Designing a minibinder against HxlR

The binder covers a patch of HxlR, a bacterial helix-turn-helix transcriptional activator, made up of helical faces rich in charged side chains, neighbouring strands and a proline-rich loop.

Target sequence: MKVGISCDLKRAGDRDFRCFFELSQQVIGGKWKFKILFYLSQNSVMRFGELRDAIYGISEKVLIQQLKELAADQIVHREVYKQVPPKVEYSLTPLGQTLIPTLENLFDWGQKYASHLVAQKCNMPIEPGEILDDIELRVKEVTD

Starting binder, 64 residues with two helices: SEEIEKLEEILYDLNLYAREIKHAIKEAEEKGAKEEVLRSLRKRLRHTRNEIIDTQREIQELQQ

Predicted starting complex, target first:
């Protein structure tokens, strides 16, 4: 079985990349896009203010920038309803919905890693890949 | 330039959000909402207006 791995520059649309992980990083990478996409995966439709409130520490300007990039990449759909005031809603496109299993796996791995850190701080034995019960509460209890 | 165009698009959406908040405040006042709700909305409006001002300054600086 041949595995075709190439470091040659590839082009798809307006994007240049040398491996598909690089392409993924270009589209959904960075500090905020995973969080935006995760919340949109958990809700069918969200308004701008709802997204802003859900994502700790993000400014309105940055959130707008991230949403515009995701929409330009056809991952997020922006719907404007003409009314007073205008209503703007965000949702995952069908293409964006294909990311849901990936986002869930990334979230789960975060819980595994947090469980490891808690167990280490508390001198608890832990198996690789184990998620401690009540992990959000346990992290809060050791955050001092 | 492309940078200015991106900032102008951000400014447009910041203004849409500010209008949404202003209407939410007006509706909350008319319905006799608790002071905590009104205070939170007014804080959001103030923050959004500051981001509008900052974005306008960025555009102005790039035009010099």
């Amino acid at each position: 079985m041949k595995v075709g791995i190439s470091c040659d520059l590839k082009r798809a649309g307006d994007r240049d990349f040398r491996c598909f992980f690089e392409l993924s990083q270009q589209v959904i990478g960075g500090k905020w896009k995973f969080k935006i996409l995760f919340y949109l995966s958990q809700n069918s439709v969200m308004r701008f203010g709802e997204l802003r409130d859900a994502i700790y520490g993000i400014s309105e300007k940055v959130l707008i920038q991230q949403l515009k990039e995701l929409a330009a990449d056809q991952i997020v759909h922006r719907e404007v309803y003409k009314q007073v005031p205008p209503k703007v809603e965000y949702s995952l496109t069908p293409l964006g919905q294909t990311l849901i299993p990936t986002l869930e796996n990334l979230f789960d791995w975060g819980q595994k890693y947090a469980s490891h850190l808690v167990a280490q701080k508390c001198n608890m034995p832990i198996e690789p890949g184990e998620i401690l019960d009540d992990i959000e509460l346990r992290v809060k209890e050791v955050t001092d | 330039s492309e940078e200015i165009e991106k900032l102008e698009e951000i400014l447009y959406d910041l203004n849409l959000y500010a209008r949404e908040i202003k209407h939410a405040i007006k509706e909350a006042e008319e319905k006799g909402a608790k002071e905590e709700v009104l205070r939170s909305l007014r804080k959001r409006l103030r923050h959004t207006r500051n981001e509008i001002i900052d974005t306008q300054r960025e555009i102005q600086e790039l035009q010099q």

All structures and binding effects here are computed, not measured. Each variant is made from and compared with the best design so far, called the template. Swaps are always in the binder.

1. Does the D13→M + E20→D + E51→A + E58→D variant enhance binding? Prediction: No, it reduces binding sharply. In the template, binder D13, E20 and E58 form salt bridges with target R78, R47 and K61 respectively, while binder E51 hydrogen-bonds to the backbone of target E60 and K61. The variant has no reliable pose. Removing or shortening these acids probably disrupts the pairings, though no one swap can be blamed.

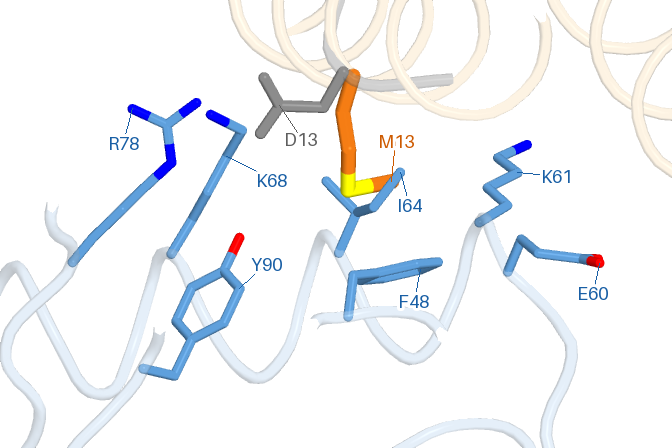
D13→M laid onto the template's pose near target I64 and R78, with the old side chain gray, the new one orange and target residues blue. Dashes in these pictures mark polar contacts in a single prediction; the text follows the consensus of the predictions, so the two can differ.

2. Is binding lost with E9→D + L14→M? Prediction: No, it's gained. Both swaps lie in the first helix. The shorter acid at 9 still rests against target K68, while residue 14 trades target E60 for K61 and keeps I64. Flexible methionine may fit this surface better, but the swaps are not tested apart. Both enter the template.

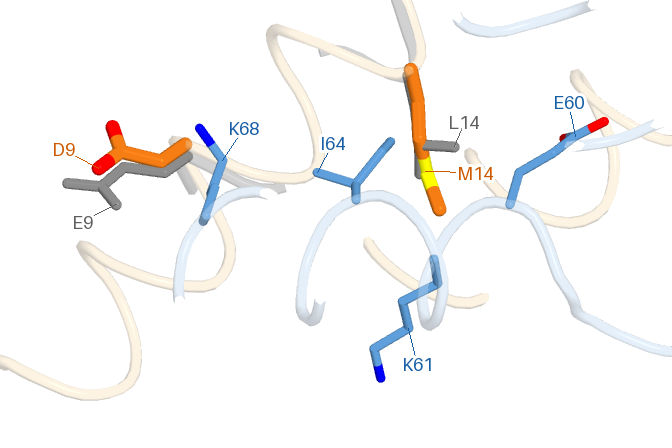
L14→M and E9→D with target E60, K61, I64 and K68.

3. Would ordering R44→A + E51→I give me a better binder than I have now? Prediction: No, a much worse binder. No dependable pose emerges. Alanine cannot replace the salt bridge from binder R44 to target D53, and isoleucine's side chain cannot hydrogen-bond to the backbone of target E60 and K61. Either loss from the second helix could matter.

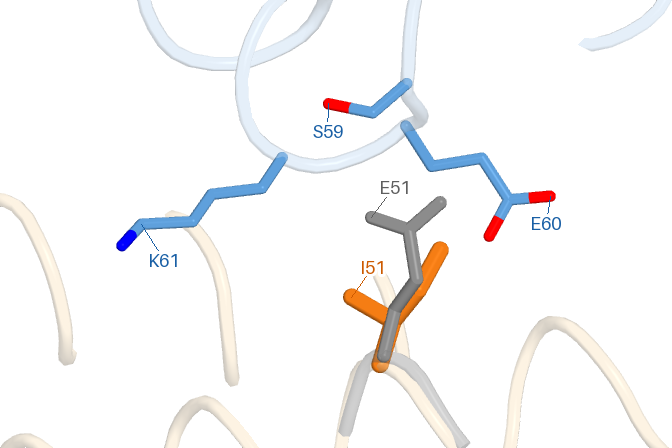
E51→I laid onto the template's pose beside target S59, E60 and K61.

4. Does the H23→F + H47→I variant enhance binding? Prediction: No, binding is about unaltered. Phenylalanine keeps histidine's contact with target P85 and adds V84, while binder residue 47 only grazes target E60 either way. Binder Y17 gains a hydrogen bond to target R52, yet the additions bring no clear benefit, and the template stays.

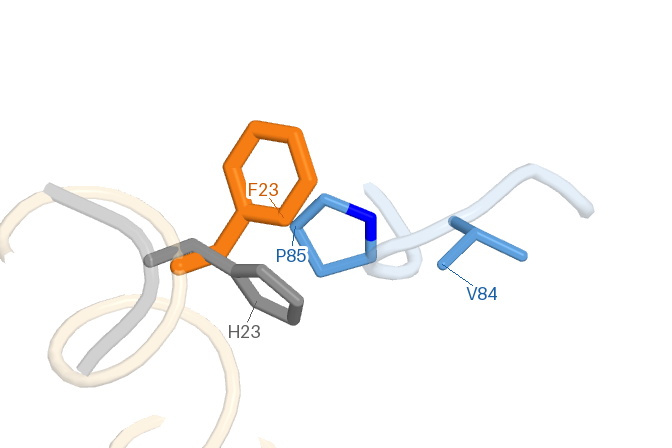
H23→F beside target V84 and P85.

5. Is binding lost with T48→N? Prediction: No, it's gained. Like threonine, asparagine lies against target E60 and hydrogen-bonds to it, and elsewhere binder D9 slips away from target K68. These contacts don't explain the gain, although the amide may meet the carboxylate at a better angle. N48 joins the template.

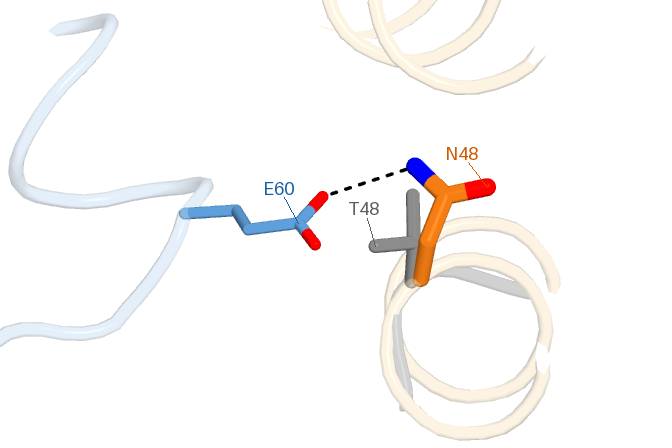
T48→N beside target E60.

6. Would ordering L16→I + R44→K + N48→F + E51→T give me a better binder than I have now? Prediction: No, a far worse binder. Binder K44 still pairs with target D53, but residue 16 loosens from target P86. The new phenylalanine meets target F48 and E60 without asparagine's hydrogen bond. Threonine gives up binder E51's backbone bonds and the salt bridge it now makes with target R52. Binder Y17 shifts from target G49 and E60 toward I64, V88 and Y90. The lost polar contacts are plausible causes.

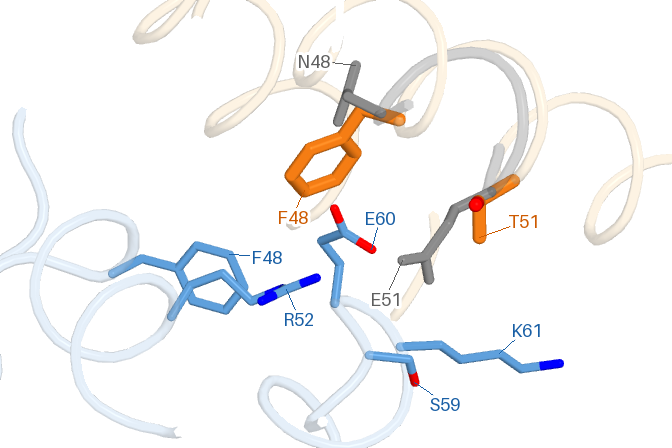
E51→T and N48→F with target F48, R52, E60 and K61.

7. Does the R19→K + H23→K + N48→T + E51→L variant enhance binding? Prediction: No, it reduces binding greatly. The model cannot place the binder with confidence. The lysines replace residues resting on target P86 and P85, threonine reverses an earlier gain, and leucine offers no charge to target R52.

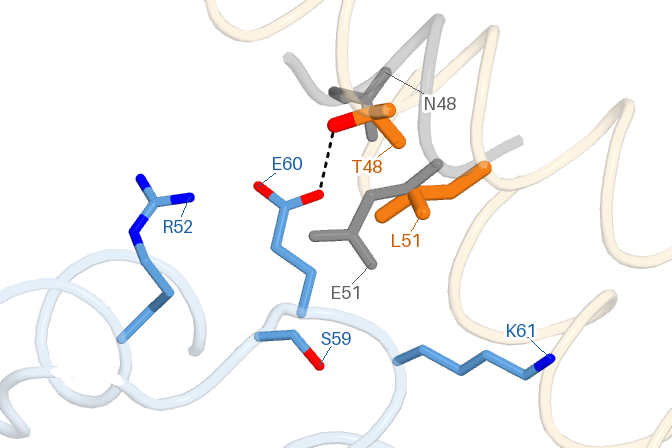
E51→L and N48→T with target R52, S59, E60 and K61.

8. Is binding lost with E51→R? Prediction: Yes, binding declines steeply. This swap alone leaves no credible pose. Binder E51 sits near target E60, a like charge, so arginine might look attractive. But glutamate accepts backbone hydrogen bonds and pairs with target R52, and arginine can do neither. Those interactions apparently outweigh the repulsion.

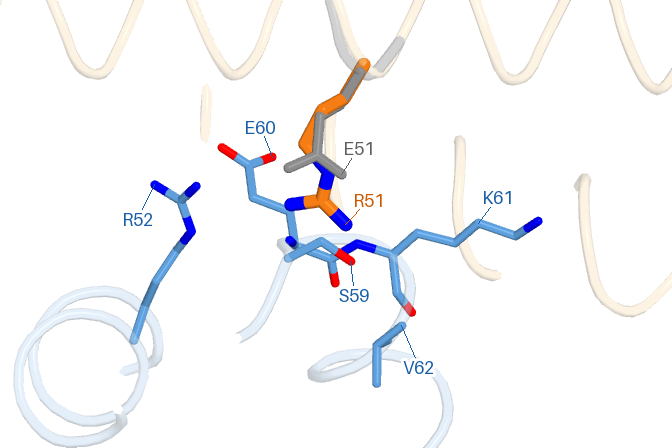
E51→R laid onto the template's pose near target R52, E60 and K61.

9. Would ordering D13→E + L16→I + N48→H + T55→V give me a better binder than I have now? Prediction: No, a worse binder. Binder D13 now bridges target K68 and R78, whereas the longer glutamate keeps only R78. Residue 16 loosens from target P86, and binder E51 loses its contact with target S59 and its bond to the K61 backbone. Histidine retains the hydrogen bond to target E60 and valine settles against K61, but this seems too little to compensate.

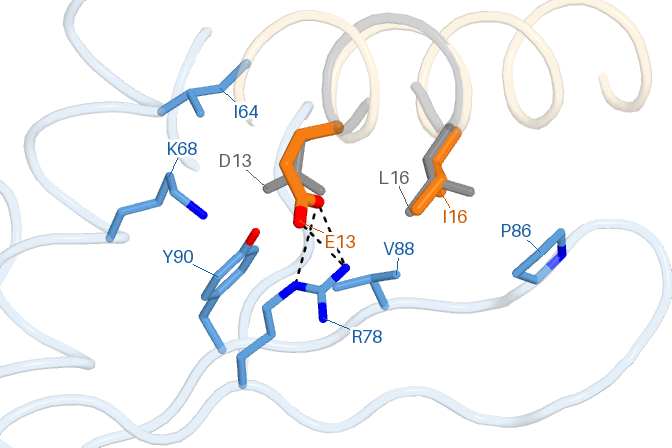
D13→E and L16→I with target K68, R78 and P86.

10. Does the R19→W + H23→F + R44→K + H47→I variant enhance binding? Prediction: Yes, it enhances binding. Tryptophan spreads over target V84, P85 and P86, where arginine met only P86, and phenylalanine stays on P85. Lysine keeps the bridge to target D53 without arginine's closeness to the positive R52. Isoleucine drops a hydrogen bond to target R52, and binder L16 leaves P86. Since the swaps at 23 and 47 were about neutral earlier, aromatic packing at 19 or reduced repulsion at 44 may be responsible. All four enter the template.

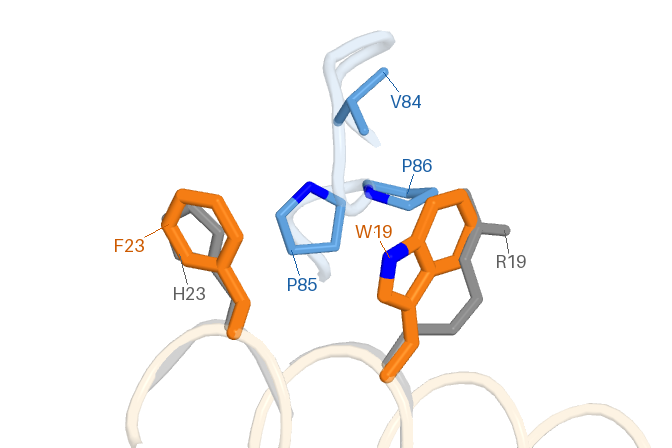
R19→W and H23→F with target V84, P85 and P86.

11. Is binding lost with K6→M + D9→S + E20→F + I47→T? Prediction: Yes, binding declines heavily. The pose becomes uncertain. Binder residues 6, 9 and 47 have little or no contact in the template, so the leading suspect is the loss of binder E20's salt bridge to target R47.

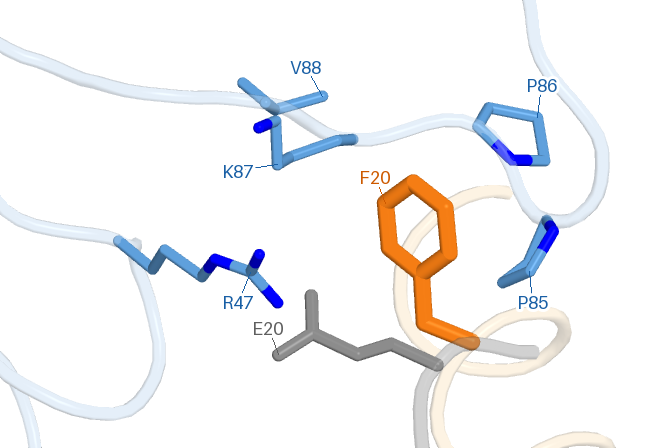
E20→F near target R47, P85 and P86.

12. Would ordering I10→L + D13→M + Y17→H + N48→Q give me a better binder than I have now? Prediction: No, a much worse binder. No reliable complex is found. Methionine removes the charge facing target K68 and R78. The other swaps reshape side chains that meet target K61 and I64 (binder 10), F48 and G49 (binder 17) and E60 (binder 17 and 48), so the cause may be shared.

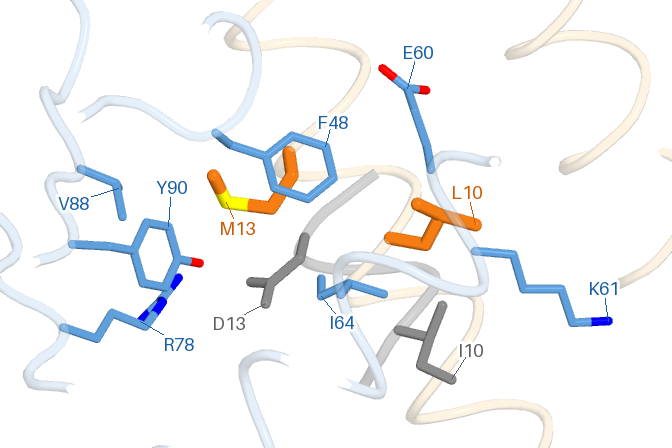
D13→M and I10→L with target K61, I64 and R78.

13. Does the Y17→V + W19→K + E51→L + E58→I variant enhance binding? Prediction: No, it reduces binding drastically. The binder has no convincing placement. It loses the rings covering target F48 and the proline loop, along with the acids paired with target R52 and K61, and the replacements offer neither kind of chemistry.

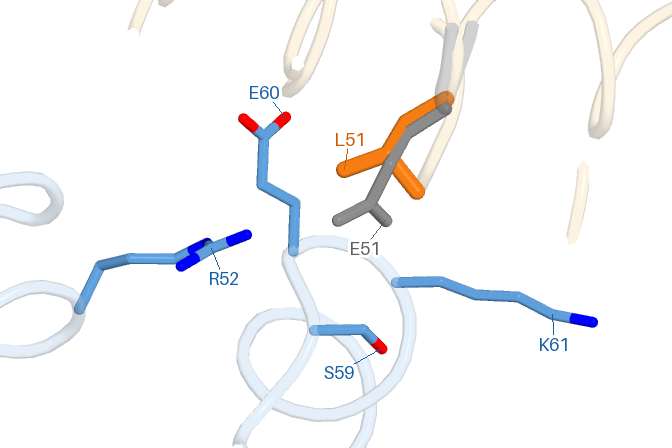
E51→L laid onto the template's pose near target R52, S59, E60 and K61.

14. Is binding lost with Y17→F? Prediction: No, it's roughly preserved. Phenylalanine covers target F48, G49 and E60 as tyrosine does, and also touches R52. This suggests the hydroxyl adds little to what the ring provides. The template keeps Y17.

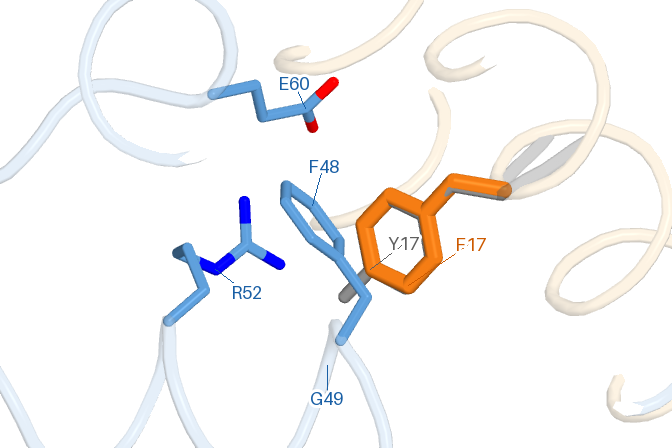
Y17→F with target F48, G49, R52 and E60.

15. Would ordering D13→K + F23→K + I47→K + N48→I give me a better binder than I have now? Prediction: No, a far worse binder. The model settles on no clear pose. Lysine at 13 would face target K68 and R78, probably turning attraction into repulsion. The variant also removes the ring on target P85 and the hydrogen bond to E60, and puts a positive charge near target R52.

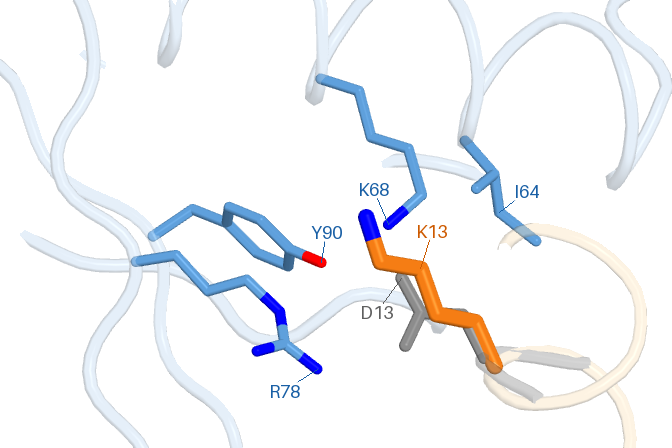
D13→K laid onto the template's pose near target I64, K68 and R78.

16. Does the F23→V + E58→W variant enhance binding? Prediction: No, it reduces binding. The smaller valine still reaches target P85, but tryptophan forfeits binder E58's salt bridge to target K61 and finds no lasting partner. That lost pairing is the likelier cause, though valine may contribute.

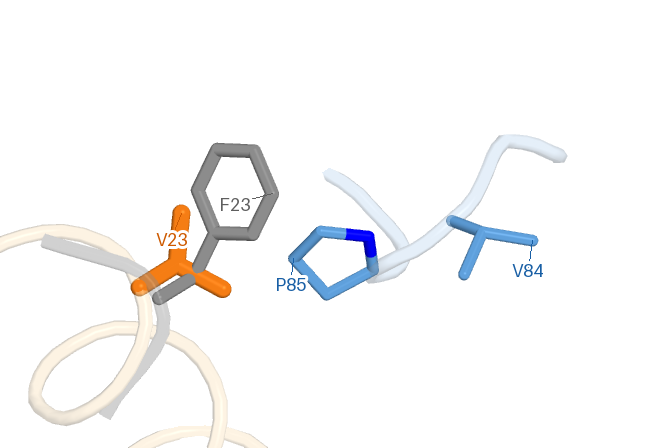
F23→V beside target V84 and P85.

17. Is binding lost with Y17→F + F23→Y + K44→F + E51→S? Prediction: Yes, binding declines severely. No trustworthy pose remains. Y17→F is tolerated alone, and residue 23 stays aromatic. Suspicion therefore falls on the second helix, which loses the charges that pair with target D53 and R52.

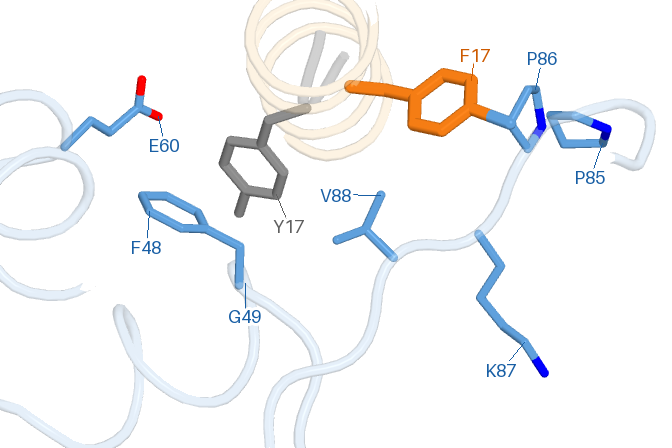
Y17→F with target F48, G49 and E60.

18. Would ordering I10→F give me a better binder than I have now? Prediction: No, a much worse binder. Phenylalanine keeps isoleucine's contacts with target K61 and I64 and adds Q65 and K68. Binder M14 shifts from target E60 to I64, and binder L16 returns to P86. The contacts alone don't explain the drop, but the bulky ring may disturb how the helix sits.

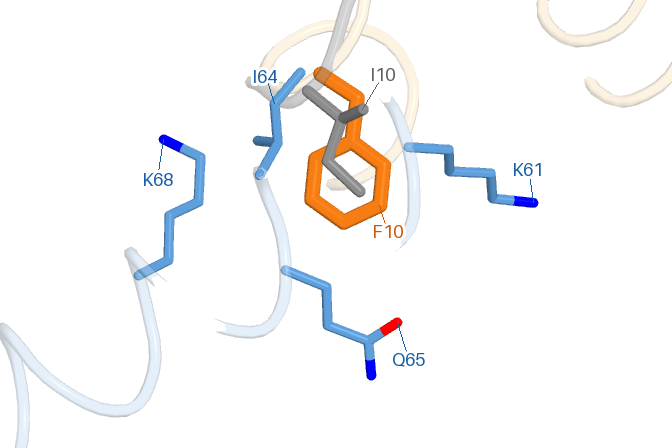
I10→F with target K61, I64, Q65 and K68.

The best design overall is variant 10, which carries E9→D + L14→M + R19→W + H23→F + R44→K + H47→I + T48→N. It has a confidently modelled interface and is predicted to bind far better than the start.

Final sequence: SEEIEKLEDILYDMNLYAWEIKFAIKEAEEKGAKEEVLRSLRKKLRINRNEIIDTQREIQELQQ

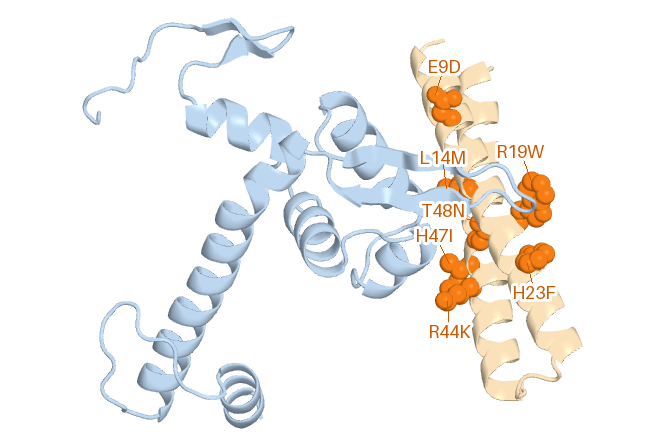
The final complex, with the target pale blue, the binder pale orange and side chains that differ from the start as orange spheres.

What does this target want from a binder? On the first helix, the predictions favor isoleucine at 10 and methionine at 14 against the target helix bearing K61 and I64, and tyrosine or phenylalanine at 17 over target F48 and G49. Aromatic rings at 19 and 23 suit the target's V84–P86 loop. Aspartate at 13 pairs with target K68 and R78, and glutamate at 20 with target R47.

On the second helix, they favor glutamate at 51 for target R52 and the E60–K61 backbone, and every variant that replaces it fares far worse. They also favor asparagine at 48 for target E60, a positive side chain at 44 for target D53, and glutamate at 58 for target K61.

The predictions argue against removing or reversing these charges and against a bulky ring at 10. Support is most direct at 10, 17, 48 and 51, where single swaps are tested; the other preferences are inferred from combined swaps and modelled contacts.